The starting design is a 64-residue helical minibinder that lays its first two helices, and the loop between them, against ribosomal RNA large subunit methyltransferase H from the Terrabacteria group.

Starting design: SSSSEAESFAKAILKALKAQAKANGEDDPEELERAAEMVVRIMEDLFGKDFGFDPEWVRRFVSS

Target: MQLTIIAVGSLREKYWREAAREYERRLLPYTKVRIQEIPPERVSDENSPVQVLQALQKEAAKIRKALPGNQTLVVLDVAGRSMSSPELAAWLEQEATYGRGSVTMLIGGSYGLDSSLLAQADLKLSFSAFTFPHQLMRVILLEQIYRAIKIQRGEAYHK

Co-folded model of the target and the binder:
């Protein structure tokens, strides 16, 4: 199964980049994971709903160009479906066995994601009711994928 | 990286998480504690148990 992470923004601190690389390294024997960063759109007046909407629409256009063909789209959203690690493990296995074999997981930037992308999603996924900064969310997502694979394989993984 | 740098960074992230939760009205202390524990688990997994964050520290951080 192929996993793609599309994230708006970059990991600006060395330790976030190192943390992400470590989980990518751990995942390499099990699955192909591709991470593609989308440049965030600048907003001059963050209190302007029109400017925020325009930035989100421009980001959405870039995201759509990056989407793999014939893929299952997952959006990370605090209002989404809550899944435990065993539930995520089962869901990923079902997508690999009976689905399209290609899953894209999308992380929005500072202003979230355009509503058209949310409507397009096959699954809206929540790991927590709390809104995490996007850099932390990427590390959390990678760790949760690794945890799910360890569960699928019946392998020990602690803390 | 060194455990001292990782500890300082984790404290900064947890402080930022608490501030963001307060700003968003996400002030349920049990949910903040769970979020903080998730961050601590990831940091311990990456940098080892020399991290200095224990369950009592997390509870004090959340409630302070």
């Amino acid at each position: 199964m192929q996993l793609t992470i599309i994230a708006v923004g970059s990991l600006r601190e060395k330790y976030w980049r190192e943390a992400a690389r470590e989980y990518e390294r751990r995942l390499l024997p099990y699955t192909k994971v591709r991470i593609q960063e989308i440049p965030p759109e600048r907003v001059s007046d963050e209190n302007s709903p029109v400017q925020v909407l325009q930035a989100l629409q421009k980001e959405a256009a870039k995201i759509r160009k990056a989407l793999p063909g014939n893929q299952t789209l997952v959006v990370l959203d605090v209002a989404g479906r809550s899944m435990s690690s065993p539930e995520l493990a089962a869901w990923l296995e079902q997508e690999a066995t009976y689905g399209r074999g290609s899953v894209t997981m999308l992380i929005g930037g500072s202003y979230g994601l355009d509503s058209s992308l949310l409507a397009q999603a096959d699954l809206k996924l929540s790991f927590s009711a709390f809104t995490f900064p996007h850099q932390l969310m990427r590390v959390i997502l990678l760790e949760q994928i690794y945890r799910a694979i360890k569960i699928q394989r019946g392998e020990a993984y602690h803390k | 990286s060194s455990s001292s740098e990782a500890e300082s960074f984790a404290k900064a992230i947890l402080k930022a998480l608490k501030a963001q939760a307060k700003a968003n009205g996400e002030d349920d202390p049990e949910e903040l504690e769970r979020a903080a524990e998730m961050v601590v688990r990831i940091m311990e997994d990456l940098f080892g148990k020399d991290f200095g964050f224990d369950p009592e520290w997390v509870r004090r951080f959340v409630s302070s």

On binder helix 1, F9 and I13 meet target W16, and L17 meets target F132. Binder A21, E26, E31, L32 and A35 gather around F130 in a target loop, where E26 also hydrogen-bonds to target T131. Along helix 2, binder M38, V39, I42 and L46 cover the target's helices, and D45 forms a salt bridge with target R26. All structures and effects on binding here are model predictions, not observations. Each variant is built on and compared with the incumbent, the best design so far.

## Variant 1

Q: What do D27T and R41E do to the starting design?

A: The predicted effect is positive, and this variant becomes the incumbent. On helix 2, R41 only grazes target K159, whereas E41 forms a salt bridge with target R147, despite lying near the like-charged target E143. Loop position 27 has no lasting contact either way. The new charge pair is a plausible cause, though neither change is tested alone.

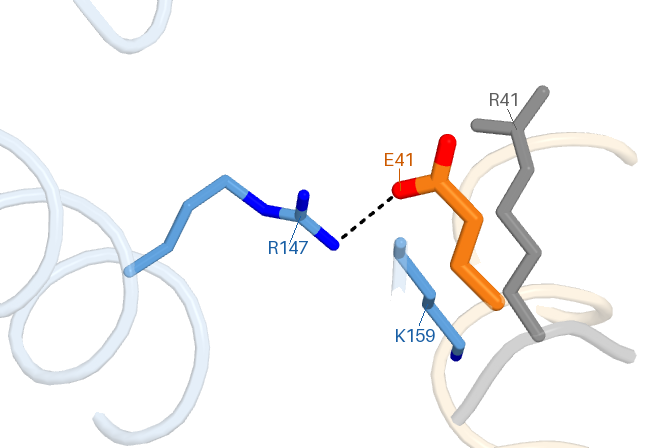
R41E beside target R147 and K159, with the old side chain gray, the new one orange and target residues blue. These views use one predicted model apiece and draw its polar contacts as dashes; the text goes by what most predictions agree on, which may be fewer bonds.

## Variant 2

Q: How do two tryptophans, F9W and V62W, fare?

A: Predicted binding is essentially unchanged, so the incumbent stays. On helix 1, F9 touches target Y15, W16 and A19, while W9 touches target Y15 and E18. The larger ring seems merely to trade contacts. Position 62, on helix 3, stays out of the interface.

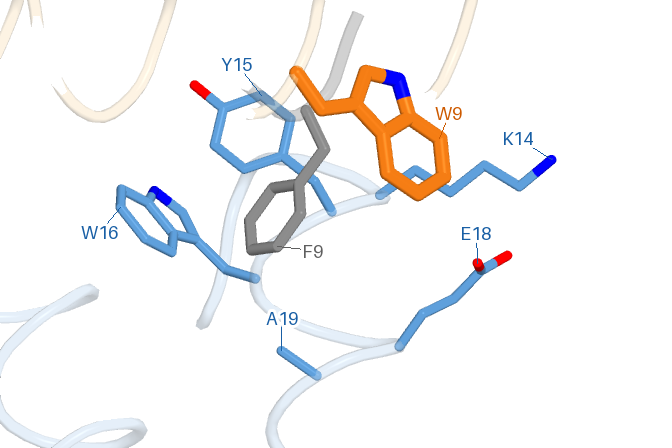
F9W with target K14, Y15, W16, E18 and A19.

## Variant 3

Q: What follows from A16Q and Q20H on helix 1?

A: The pair is expected to help and is carried forward. A16 rests against target P133, while Q16 hydrogen-bonds to target Y15. Q20 also touches target P133, but H20 spreads across target T131, F132 and P133. A polar link and a flat ring along the loop may together outweigh the contacts lost by binder A12 and I42.

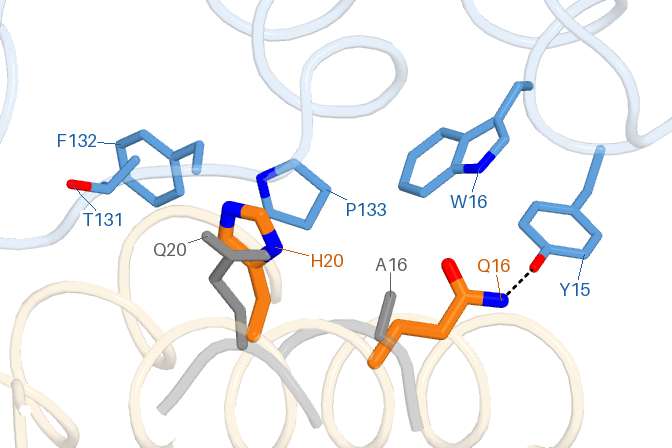
Q20H and A16Q with target Y15, W16, T131, F132 and P133.

## Variant 4

Q: What does I13D do on helix 1?

A: It makes the design less likely to bind, by the model. I13 lies against target Y15 and W16. D13 hydrogen-bonds to both but stays packed only with Y15, and binder D45 loses some contacts farther away. The hydrogen bonds probably do not repay the cost of drawing a charge out of water into an aromatic patch.

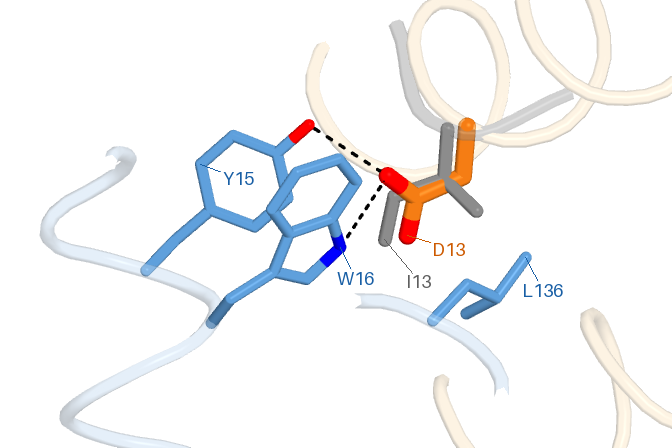
I13D with target Y15, W16 and L136.

## Variant 5

Q: How does A21L, also on helix 1, compare?

A: It is expected to hurt. Both alanine and leucine touch target F130, but with leucine present, binder L32 loses that ring and binder I42 loses target E143. Extra bulk may crowd the group of side chains around F130.

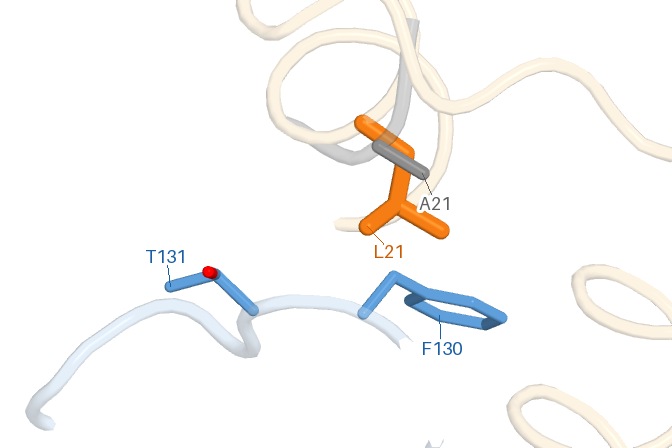
A21L with target F130 and T131.

## Variant 6

Q: What happens when I13W and Q16F add rings to helix 1?

A: The predicted effect is negative. W13 keeps isoleucine's contacts with target Y15 and W16 and adds target A19, L136 and V139. F16 exchanges the hydrogen bond to target Y15 for contact with target W16 and P133. The broader contact does not explain the result, although crowding or the missing bond might.

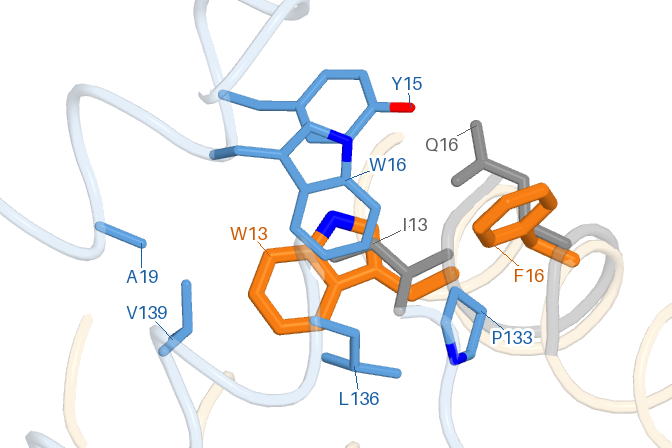
I13W and Q16F with target Y15, W16, A19, P133, L136 and V139.

## Variant 7

Q: What comes of N24R with L46Y?

A: By the model, binding becomes less likely. On helix 1, R24 settles against target T131, which N24 only brushes. On helix 2, Y46 keeps leucine's contacts with target A19, E22 and Y23, reaches target E18 and adds backbone hydrogen bonds. Binder D45, however, now lies near target E143. Repulsion between these acids could offset the gains.

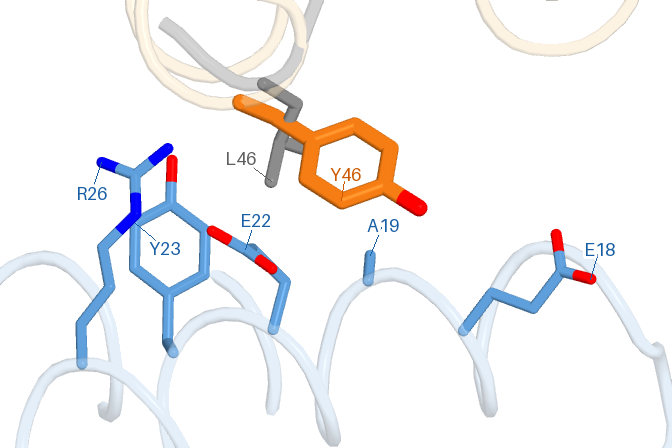
L46Y with target E18, A19, E22, Y23 and R26.

## Variant 8

Q: How does the design respond to H20Q and D45T?

A: The predicted effect is strongly negative. On helix 2, D45 hydrogen-bonds to target Y23 and Y157 and pairs with target R26. Neutral T45 retains only Y23. Meanwhile Q20 scarcely reaches the target loop that H20 covers. Losing the carboxylate's network is probably costly, but both helices give up contacts at once.

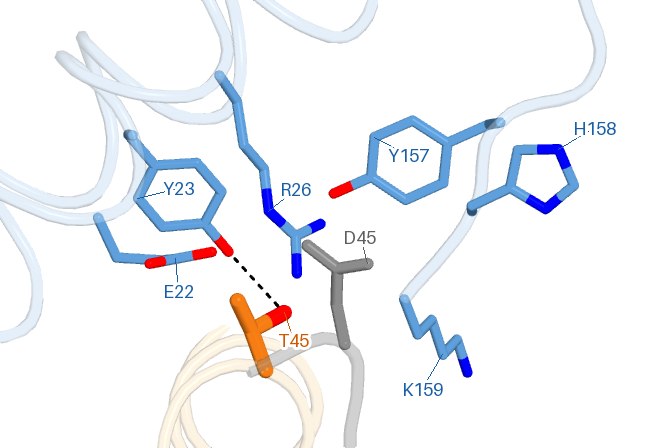
D45T with target E22, Y23, R26, Y157, H158 and K159.

## Variant 9

Q: What is the effect of N24Y and E26I?

A: Together they are expected to hurt. In the binder's loop, E26 hydrogen-bonds to both the side chain and backbone of target T131. I26 still touches target F130, but its side chain cannot make those bonds, a likely source of the loss. Position 24 merely swaps a faint contact with target T131 for one with target S110.

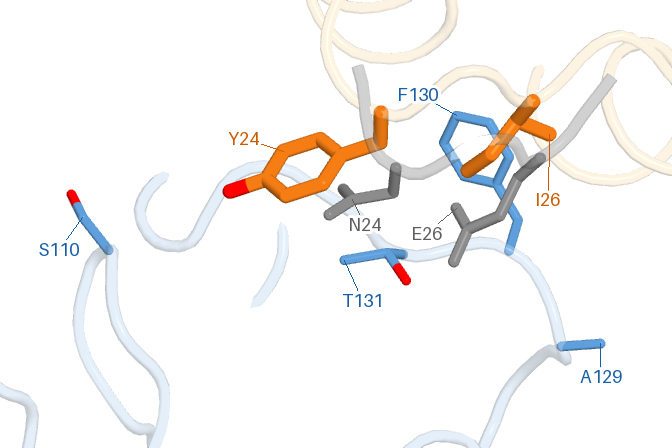
E26I and N24Y with target S110, A129, F130 and T131.

## Variant 10

Q: Where do L17G and I42T lead?

A: This variant is far less likely to bind, by the model. On helix 1, glycine removes L17's contact with target F132. On helix 2, I42 meets target Y23, I140 and E143, and T42 loses I140 while gaining a backbone hydrogen bond to Y23. The binder shifts, and its H20 leaves target F132 and P133. The two hydrophobic side chains appear to help seat the helices.

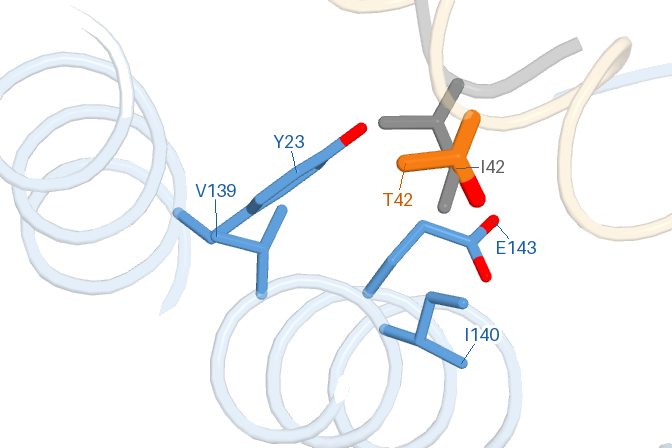
I42T with target Y23, V139, I140 and E143.

## Variant 11

Q: What about the conservative pair D28E and M38I?

A: Its predicted effect is negative. Loop residue D28 skims target F130, and E28 has no persistent partner. On helix 2, I38 keeps methionine's contact with target F132 and also touches target I140. These contacts offer no clear explanation.

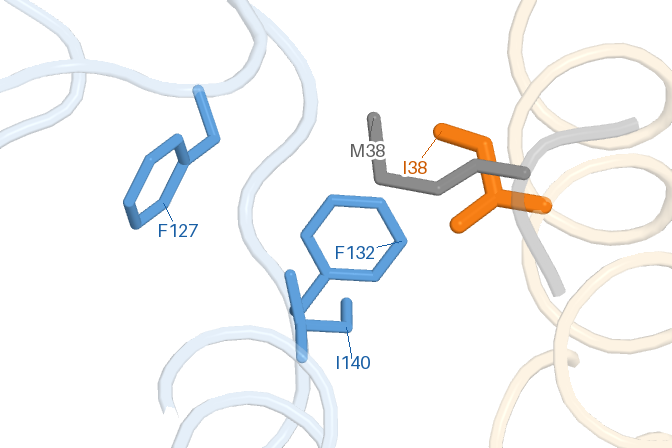
M38I with target F127, F132 and I140.

## Variant 12

Q: What happens when E26D and E41D shorten two acids?

A: The shortening is expected to hurt. D26 touches target F130 but lacks E26's hydrogen bonds to target T131. D41 gives up the salt bridge with target R147 and makes a backbone hydrogen bond to target H158. Since the charges are unchanged, reach seems to matter at one or both sites.

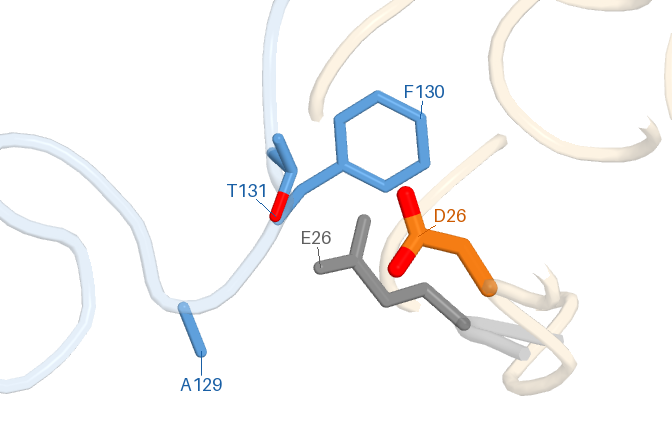
E26D with target A129, F130 and T131.

## Variant 13

Q: How do E26P in the loop and L32R on helix 2 perform?

A: The model makes this variant less likely to bind. E26 holds target F130 and T131, and L32 leans on F130, but neither replacement keeps a stable contact. Proline lacks the carboxylate and arginine puts a charge in place of a hydrophobic group, so both may loosen the grip on the target loop.

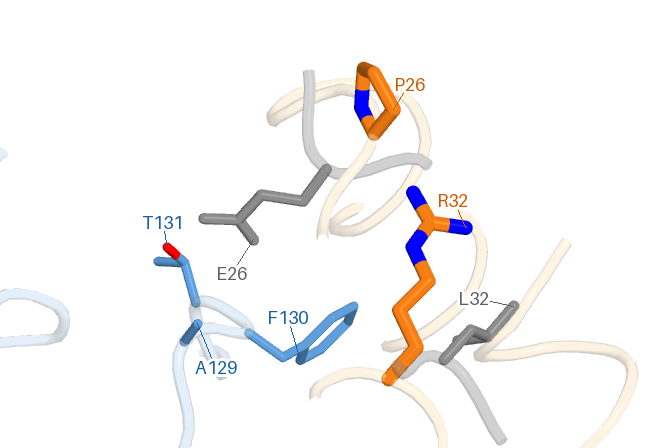
E26P and L32R with target A129, F130 and T131.

## Variant 14

Q: What does K49L do in the loop after helix 2?

A: It is expected to help, and it joins the incumbent. Neither residue touches the target consistently, so direct contacts do not explain the gain. Elsewhere, binder M43 gains target W16 and binder D45 loses target H158. K49 lies near target K159 in the starting design, so relief of repulsion is possible but uncertain.

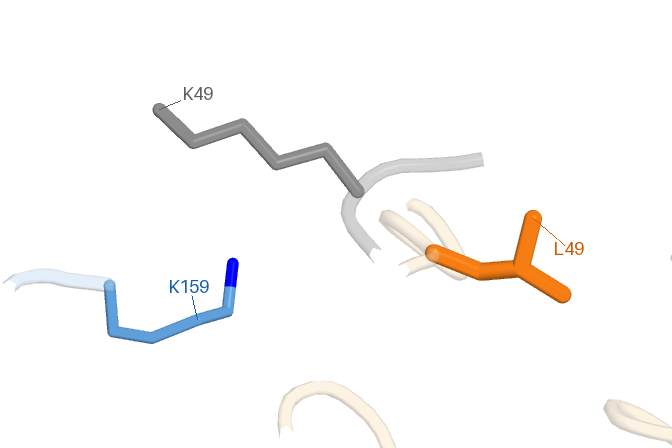
K49L with target K159.

## Variant 15

Q: What results from A21K and E26Q?

A: The predicted effect is negative. K21 hardly reaches target F130, against which A21 sits. Q26 keeps a hydrogen bond to the side chain of target T131 but loses the one to its backbone. The result fits a preference for a small residue at binder position 21, glutamate at 26, or both.

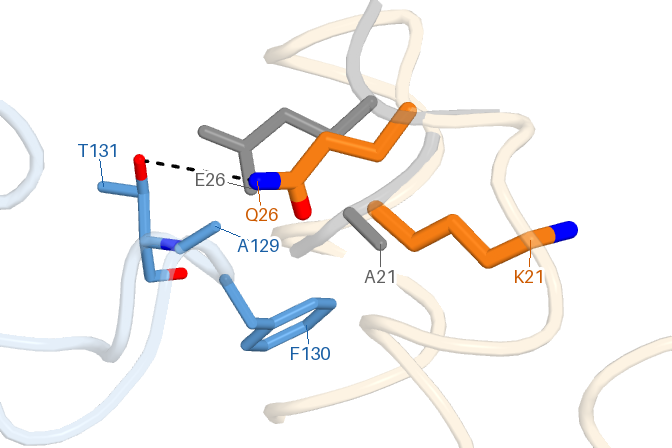
E26Q and A21K with target A129, F130 and T131.

## Variant 16

Q: How does the incumbent take V39E and D50Y?

A: They are expected to hurt greatly. In the incumbent, V39 on helix 2 sits against target L136, and loop residue D50 has no regular partner. The variant cannot be placed reliably, so its contacts are unknown. Burying a charge beside that leucine is a plausible cause, though D50Y may contribute.

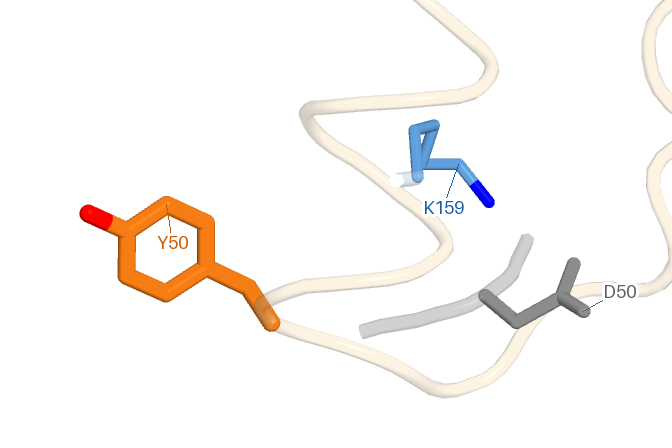
D50Y near target K159, with the variant laid onto the incumbent's pose.

## Variant 17

Q: What do E26L and I42N do together?

A: Binding becomes far less likely, by the model, and no dependable placement emerges. Leucine cannot reproduce E26's hydrogen bonds to target T131, and asparagine is a polar substitute for I42 beside target Y23 and I140. Two separate anchors are presumably weakened together.

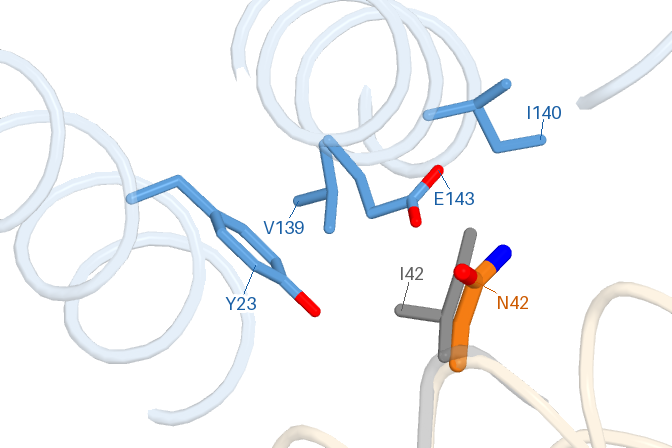
I42N near target Y23, V139, I140 and E143, with the variant laid onto the incumbent's pose.

## Variant 18

Q: What is the outcome of A35Q and M38L on helix 2?

A: The predicted effect is positive, and both changes are kept. A35 touches target F132. Q35 keeps that contact, adds target S128 and F130, and hydrogen-bonds to S128 and the backbone of target F130 and T131. L38 retains target I140 but gives up methionine's contacts with target F127 and F132. Binder H20 and E31 also gain hydrogen bonds to the loop. An amide, which both donates and accepts such bonds, seems well suited here, although its share cannot be separated from that of M38L.

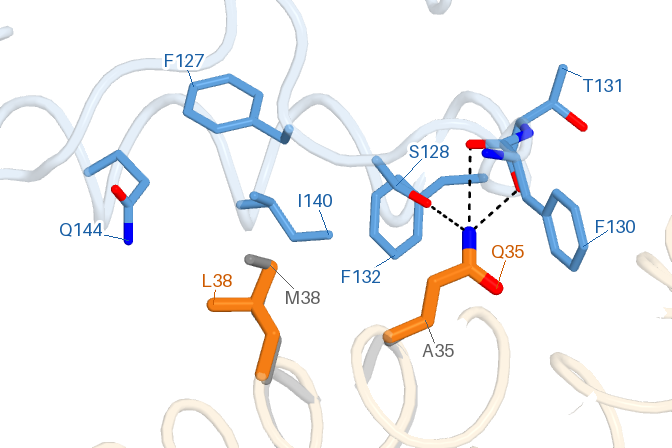
A35Q and M38L with target F127, S128, F130, T131, F132, I140 and Q144.

## What the target wants

Variant 18 is the overall best, carrying A16Q, Q20H, D27T, A35Q, M38L, R41E and K49L. By the model, it is far more likely to bind than the starting design, and its interface is predicted with confidence.

Final design: SSSSEAESFAKAILKQLKAHAKANGETDPEELERQAELVVEIMEDLFGLDFGFDPEWVRRFVSS

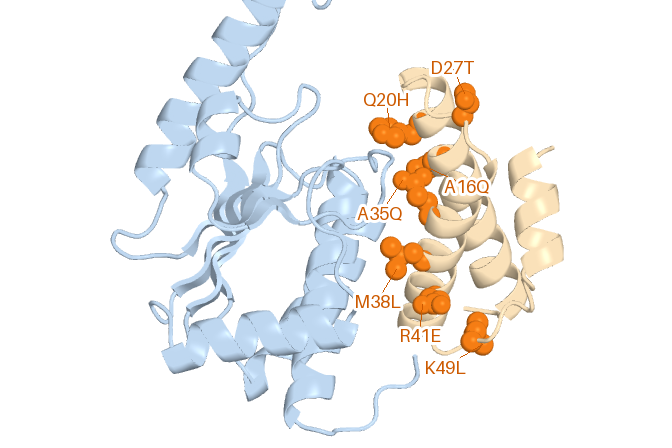
The final complex, with the target pale blue, the binder pale orange and side chains that differ from the start as orange spheres.

At the target loop from S128 to P133, the predictions favor polar side chains with enough reach to hydrogen-bond, as binder H20, E26, E31 and Q35 do, beside hydrophobic L17. Every variant replacing E26 fares worse, though each carries a second change.

Against the target's helices, they favor medium-sized hydrophobic residues at binder positions 13, 38, 39, 42 and 46, bordered by D45, whose carboxylate links target Y23, R26 and Y157. Glutamate at binder position 41 and leucine at 49 also accompany gains, although in the final design E41 rests against target K159 instead of pairing with R147.

The predictions argue against charge at binder position 13 and bulk at 21. Less directly, they discourage charge at 39, polar residues at 42 and removal of the acids at 26 and 45. Larger aromatic residues bring no predicted gain in the combinations tried, even where they touch more of the target.